The starting design was a 69-residue minibinder directed at a SnoaL-like domain-containing protein from Actinomycetota, whose sequence here may represent a single domain. All structures and outcomes below are computational predictions of binding, and none comes from an assay.

Target sequence: MTTSEMATVLAWHDALNAGDIDTLLRLSSDDIEIGDAHGAGQGHVALRDWAQSLGATVEAGRIYVNDGVVVVEERITSPAGESRSAASAFRVVHDHVTSVFRHDDLAAALAATELTEADLTG

Starting binder sequence: MSELERRFEEHRRARRRAQREFFRRVRARNGLDPDDEGFLFLDPEDFAEYKAMSGPFDRRGRELLRLLA

The predicted pose of the binder on its target:
Amino acid sequence: MTTSEMATVLAWHDALNAGDIDTLLRLSSDDIEIGDAHGAGQGHVALRDWAQSLGATVEAGRIYVNDGVVVVEERITSPAGESRSAASAFRVVHDHVTSVFRHDDLAAALAATELTEADLTG
Amino acid sequence: MSELERRFEEHRRARRRAQREFFRRVRARNGLDPDDEGFLFLDPEDFAEYKAMSGPFDRRGRELLRLLA
Repeated sequence: MTTSEMATVLAWHDALNAGDIDTLLRLSSDDIEIGDAHGAGQGHVALRDWAQSLGATVEAGRIYVNDGVVVVEERITSPAGESRSAASAFRVVHDHVTSVFRHDDLAAALAATELTEADLTG
Repeated sequence: MSELERRFEEHRRARRRAQREFFRRVRARNGLDPDDEGFLFLDPEDFAEYKAMSGPFDRRGRELLRLLA
């Protein structure tokens, strides 16, 4: 059941990149958990705060899916044009993102979620 | 409406409560408003505590989602 989860996460990324906070919140559960290497938050207030402070474009690369968990390889490009690799781990329930955690790289995200190359879509 | 769906919702509620309590406690400990709902910076010690609190919920959540699939 990878198509629905993948579509949800891709739409979530599109909303984030467009600055479309209303759509981002609609794709996210009321109790969405957000985390990265610097902190965490819970709920739509925390998500709005996090998204509005991002200031970067996030391009999706490889996508891994298993049992409601989605790991997305990401390229994050700053307004100054510098890019870096990262990866985000998502949990999707009933077509809503219930958690997102940004990891420093794909290997870290896969390790944290116990997904492997067998879970790669495509 | 199914029993598995009820168990999953109970799990989500328990996780939500634990996270709320964690954020309130850490905010208070750092001199911040415990009722604030924004994104919270966590130093390495607090982040380790966050991961320790959330780990069992992550595992339980995966188990329940597998059964519902």

The binder sat on the target through two helices and the loop between them. In helix 1, F8 rested on target V93, R12 and R16 formed salt bridges with target D31, and R15 formed one with target E33. Binder Q19 hydrogen-bonded to target E33 and Q42, while F23 covered the target's A40, G41 and Q42.

In the loop, binder E37, L40 and L42 made backbone hydrogen bonds with target A46, A40 and H38, respectively, and F39 nestled among target I34, G39, A40 and W50. In helix 2, F47 and Y50 both met target F101, and R62 lay near the like charge of target R91. Each variant was built on the best design so far, the incumbent, and compared with it.

The first variant, F39->L, scored far below the starting design. The loop phenylalanine had contacted target I34, G39, A40 and W50, with its backbone hydrogen-bonded to D49. With leucine, the binder could not be placed with confidence. Since both residues are hydrophobic, this suggested that hydrophobicity alone was not enough here.

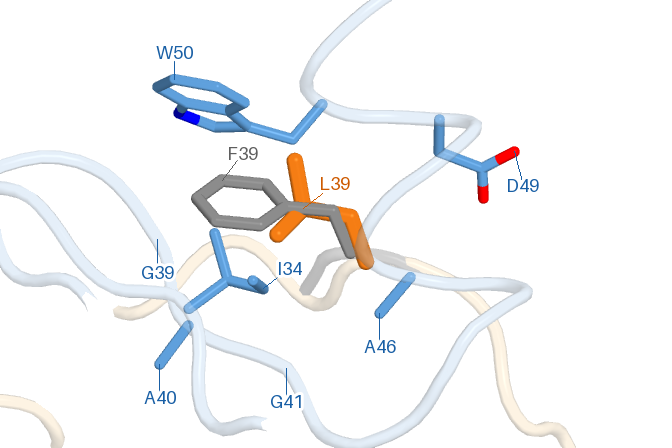
F39->L is shown with the old side chain in gray, the new one in orange, and target residues including I34, A40 and W50 in blue. Throughout, dashed lines are the polar contacts of just the one model drawn; the text follows the consensus of the predictions, so the two can differ.

L40->K, next along the loop, underperformed in silico. The leucine had engaged target A40 through its backbone, and the lysine variant gave no reliable pose. Lysine can make the same backbone bond, so the contacts did not explain the loss, though a charge here may have unsettled the loop.

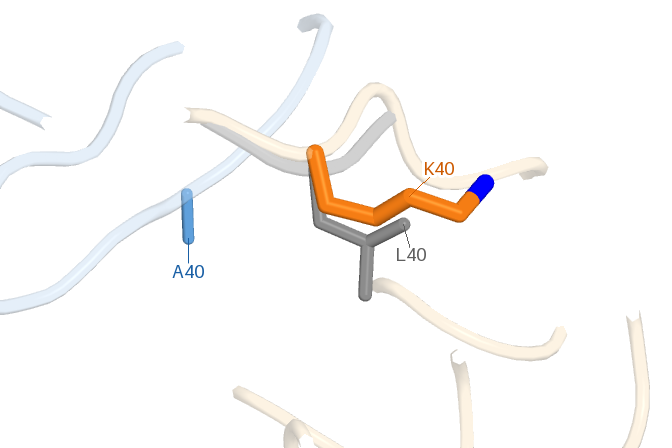
L40->K is shown beside target A40.

In helix 2, Y50->R was predicted to be neutral. The tyrosine's hydrogen bond to target E33 became a salt bridge, contact with A40 and F101 persisted, and binder F47 additionally reached target H38. Arginine's long stem and charged tip apparently stood in for the ring and hydroxyl, without improving on them.

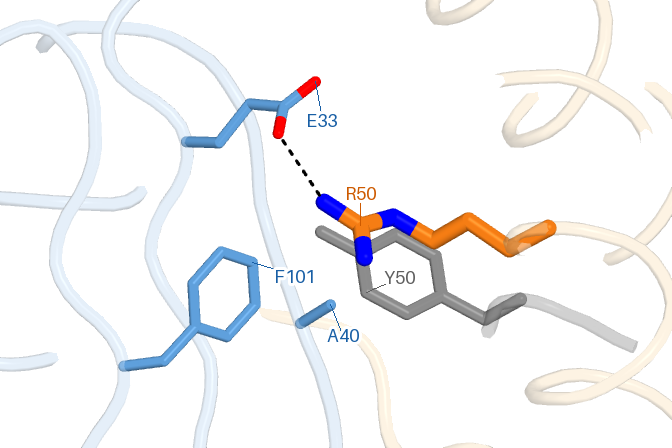
Y50->R is shown with target E33, A40 and F101.

L65->Y scored level with the incumbent. Near the end of helix 2, leucine had only grazed target D67 and R91, whereas tyrosine lay against both and against G68. The extra contact brought no predicted benefit.

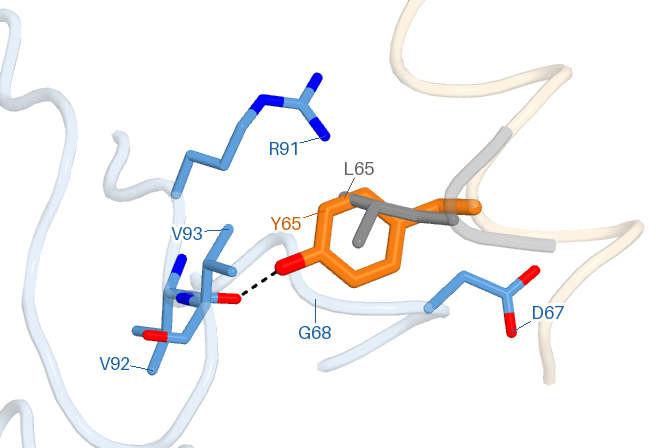
L65->Y is shown near target D67, G68 and R91.

At the same position, L65->M was also predicted to be neutral. Methionine merely brushed target D67. With neither more nor less contact making a difference, this position appeared peripheral, and leucine stayed.

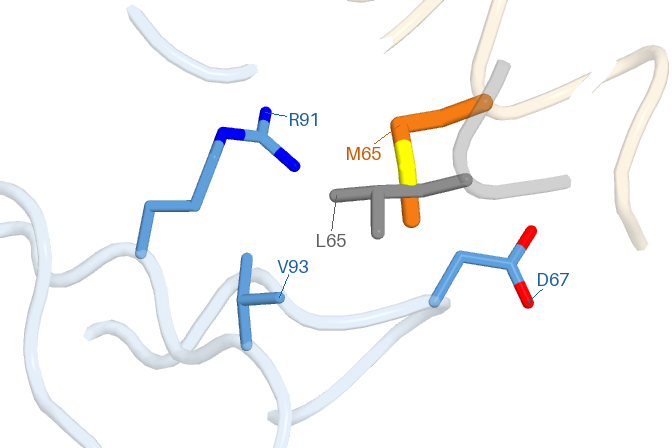
L65->M is shown near target D67, R91 and V93.

F47->M outperformed the starting design by a large margin in silico. In helix 2, the phenylalanine had pressed against target D36 and F101. Methionine settled on G39 instead, and binder K51 came into contact with F101. A slimmer, flexible side chain may have fitted this surface better than a rigid ring beside an aspartate. This variant became the incumbent.

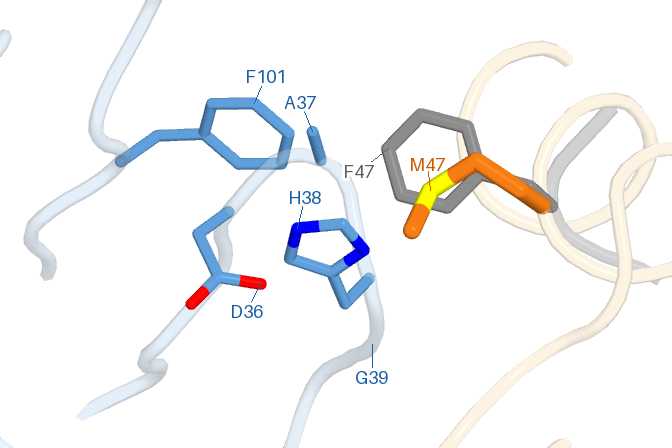
F47->M is shown with target D36, G39 and F101.

For F41->E, the predicted effect was positive. The loop phenylalanine had leaned on target H38, while glutamate made only glancing contact with H38 and G39. Elsewhere, binder M47 reached target F101, and binder Q19 settled against target Q42 but lost its hydrogen bond to E33. The gain may have come from this reseating, or from having a polar residue at an exposed spot. E41 was carried forward alongside M47.

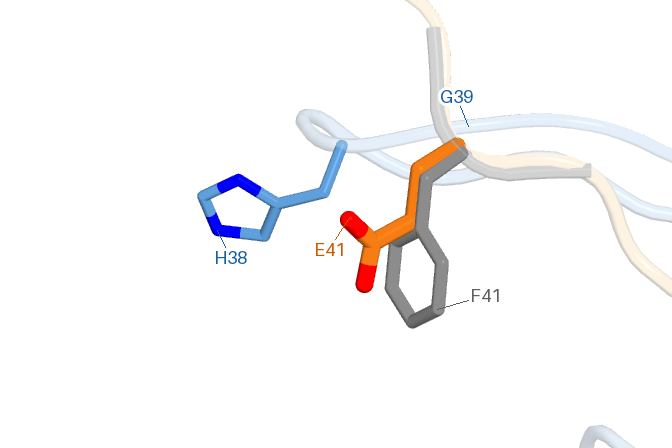
F41->E is shown beside target H38 and G39.

F39->Y scored about the same as the new incumbent. Tyrosine kept the contacts with target G39, A40 and W50 and the backbone bond to D49, and added hydrogen bonds to D36 and the G39 backbone. However, it left I34, while binder M47 and D58 lost touch with target F101 and R91, respectively. The gains and losses plausibly cancelled.

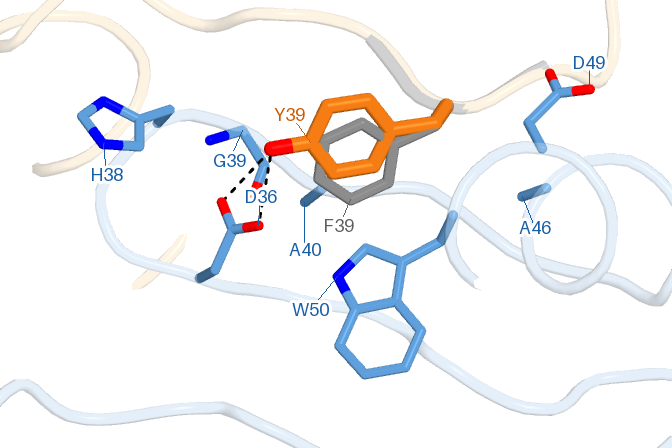
F39->Y is shown with target D36, G39, A40, D49 and W50.

F39->A was predicted to be strongly deleterious, and it yielded no dependable pose. A methyl group presumably left empty most of the space that the ring had filled between target I34, G39, A40 and W50.

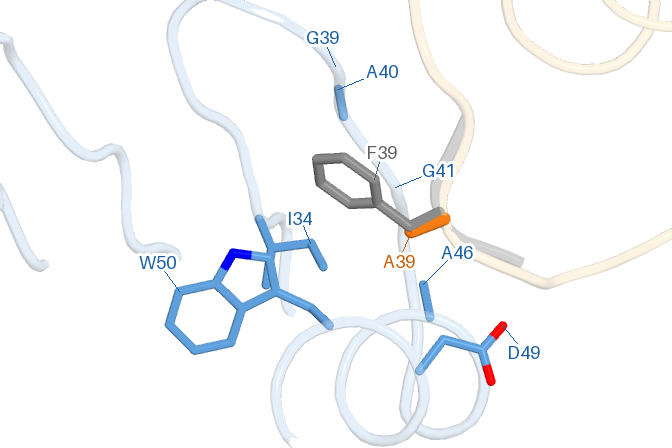
F39->A is shown with target I34, G39, A40 and W50.

In helix 1, F23->Y scored below the incumbent. Tyrosine still covered target A40, G41 and Q42, and it added hydrogen bonds to E33 and the G41 backbone. Binder Y50 also bonded to target E33, but binder R15 lost its salt bridge there, and Q19 came away from target Q42. The hydroxyl seemed to disturb the arrangement around E33 at a cost that the new bonds did not repay.

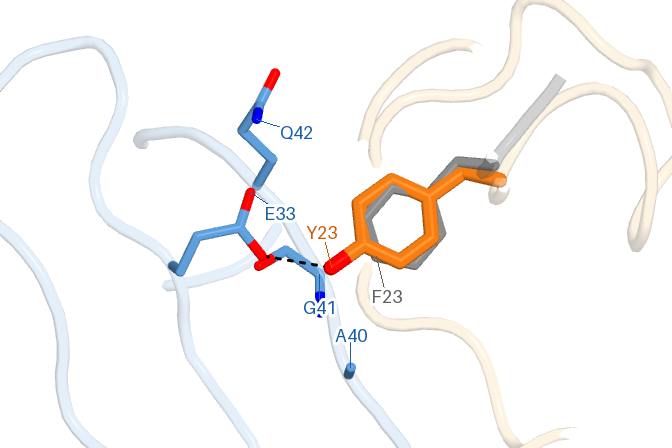
F23->Y is shown with target E33, A40, G41 and Q42.

The predicted effect of R62->A was neutral. In the incumbent, this helix 2 arginine lay against target V69 and hydrogen-bonded to the T113 backbone. Alanine made no lasting contact with the target, which implied that those interactions contributed little overall.

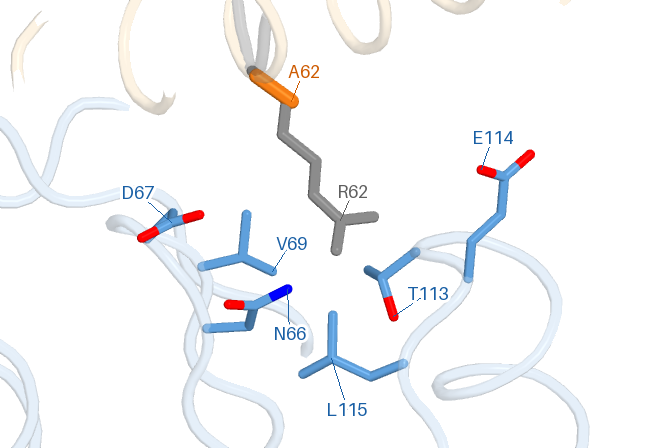
R62->A is shown near target V69 and T113.

R62->K likewise scored on a par with the incumbent. Lysine preserved the positive charge and the bond to the target's T113 backbone, and giving up the V69 contact carried no evident cost.

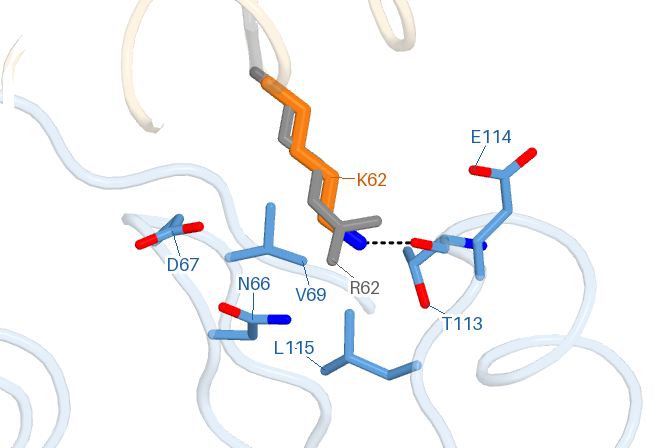
R62->K is shown near target V69 and T113.

R62->E underperformed the incumbent in silico. Glutamate traded the contacts with target V69 and T113 for a salt bridge with R91. Binder Q19 regained its bond to target E33, and binder R15 no longer sat near R91, but M47 lost target F101. Because alanine had been tolerated, the added negative charge was a likelier cause than the missing arginine, perhaps because target D67 and E114 were nearby.

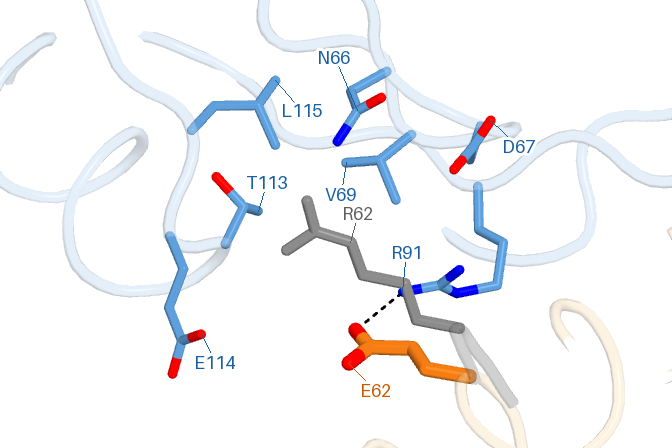
R62->E is shown with target D67, V69, R91, T113 and E114.

Back in helix 1, R16->K was predicted to be neutral. Lysine stayed against target D31 without forming the arginine's salt bridge. That bridge appeared dispensable, possibly because binder R12 was also placed to pair with D31.

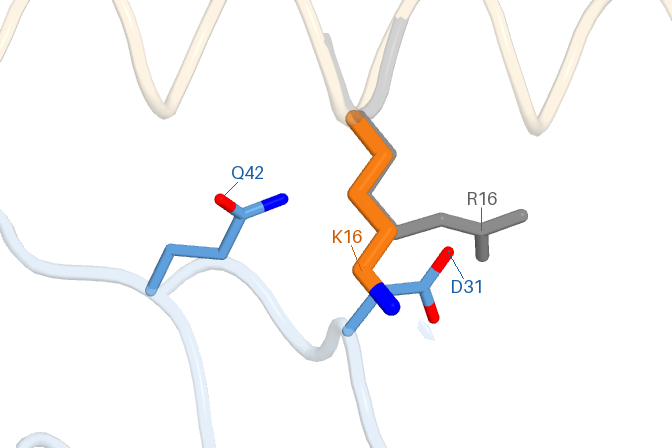
R16->K is shown with target D31 and Q42.

Q19->V scored above the incumbent. Valine touched target E33 and Q42 just as glutamine had, so the changes in contact lay elsewhere. Binder R16 and R20 gained backbone hydrogen bonds with target Q42, and binder Y50 bonded to target E33. Binder R15 rested less on E33 and was no longer close to the positive charge of target R91. The shorter side chain may have let helix 1 sit more snugly. V19 joined M47 and E41 in the incumbent.

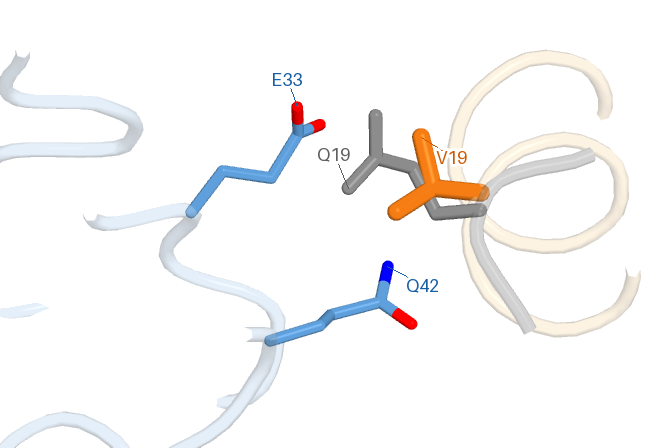
Q19->V is shown with target E33 and Q42.

F39->I was predicted to be neutral. Isoleucine retained the ring's contacts with target I34, A40, A46 and W50, though not the G39 contact or the backbone bond to D49. An aromatic ring was therefore not essential. The contrast with leucine may reflect where the side chain branches, but the two were tried in different incumbents, so shape was not isolated as the cause.

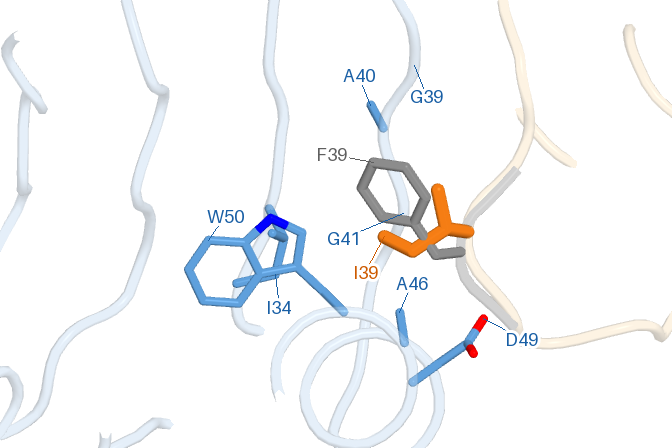
F39->I is shown with target I34, A40, A46 and W50.

G38->A scored about even with the incumbent. The loop glycine had skimmed target G41, V45, A46 and D49, and alanine skimmed all but G41. There seemed to be room for a methyl group, but little for it to gain.

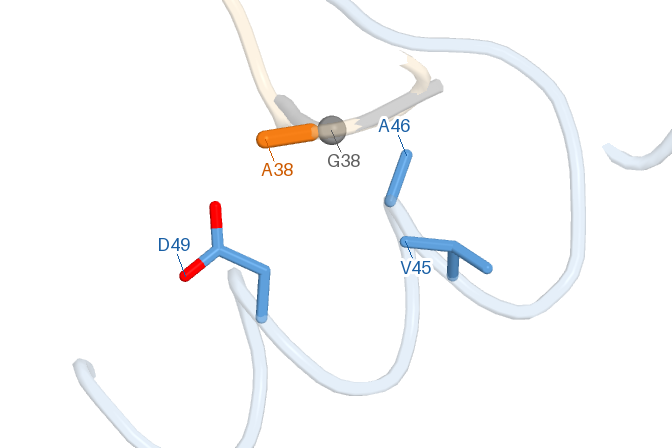
G38->A is shown near target V45, A46 and D49.

For E37->Q, the predicted effect was neutral. Glutamine lay on target V45 and bonded backbone to backbone with A46, just as glutamate had. Neither interaction calls for a charge, which probably explained the tolerance.

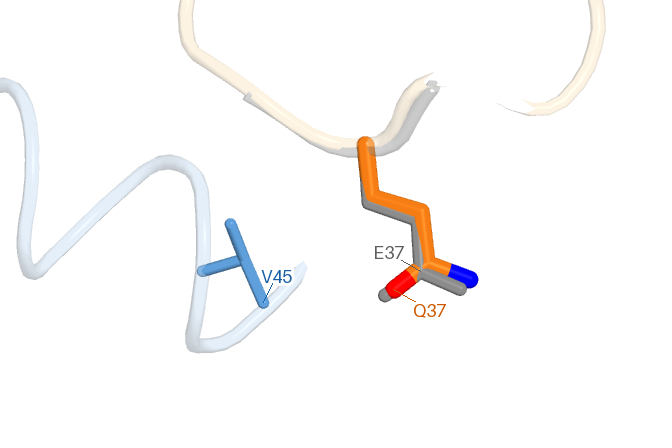
E37->Q is shown beside target V45.

L40->F scored neither above nor below the incumbent. The backbone bond to target A40 survived, and binder L42 also came to rest on A40. Set beside the lysine result, this suggested that the position accepted different hydrophobic side chains more readily than a positive one.

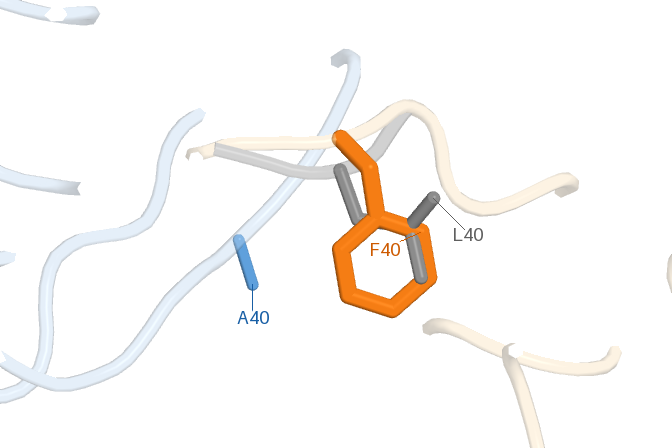
L40->F is shown beside target A40.

The best design overall carried Q19->V/F41->E/F47->M. It far outperformed the starting design in silico, and its interface was predicted with confidence.

Final binder sequence: MSELERRFEEHRRARRRAVREFFRRVRARNGLDPDDEGFLELDPEDMAEYKAMSGPFDRRGRELLRLLA

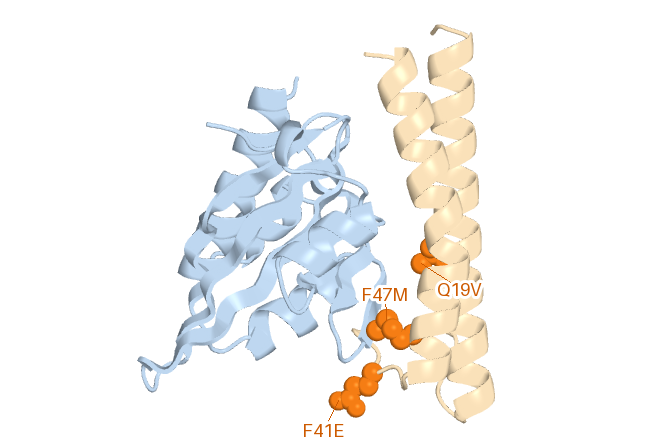
The final complex is shown with the target in pale blue, the binder in pale orange, and the side chains that differ from the start as orange spheres.

For this target, the predictions favor a binder loop that pairs with the backbone of target H38, A40 and A46 and fills the hydrophobic site by target I34 and W50. Binder position 39 served that site comparably as phenylalanine, tyrosine or isoleucine. Beside it, the predictions favor a hydrophobic residue at 40 and glutamate over phenylalanine at 41.

On the binder's helices, they favor flexible methionine at 47 against target G39 and F101, compact valine at 19 against target E33 and Q42, and phenylalanine at 23 over target A40 to Q42. Binder R12 and R15 complemented the acidic D31 and E33 of the target, and either tyrosine or arginine at 50 could partner E33. Binder positions 16, 37, 38 and 65 tolerated the substitutions tried.

The predictions argue against leucine or alanine at binder position 39, lysine at 40, tyrosine at 23 and glutamate at 62. They also caution against adding a hydrogen bond or salt bridge for its own sake, since the favorable substitutions all appeared to work through the fit of the surrounding interface.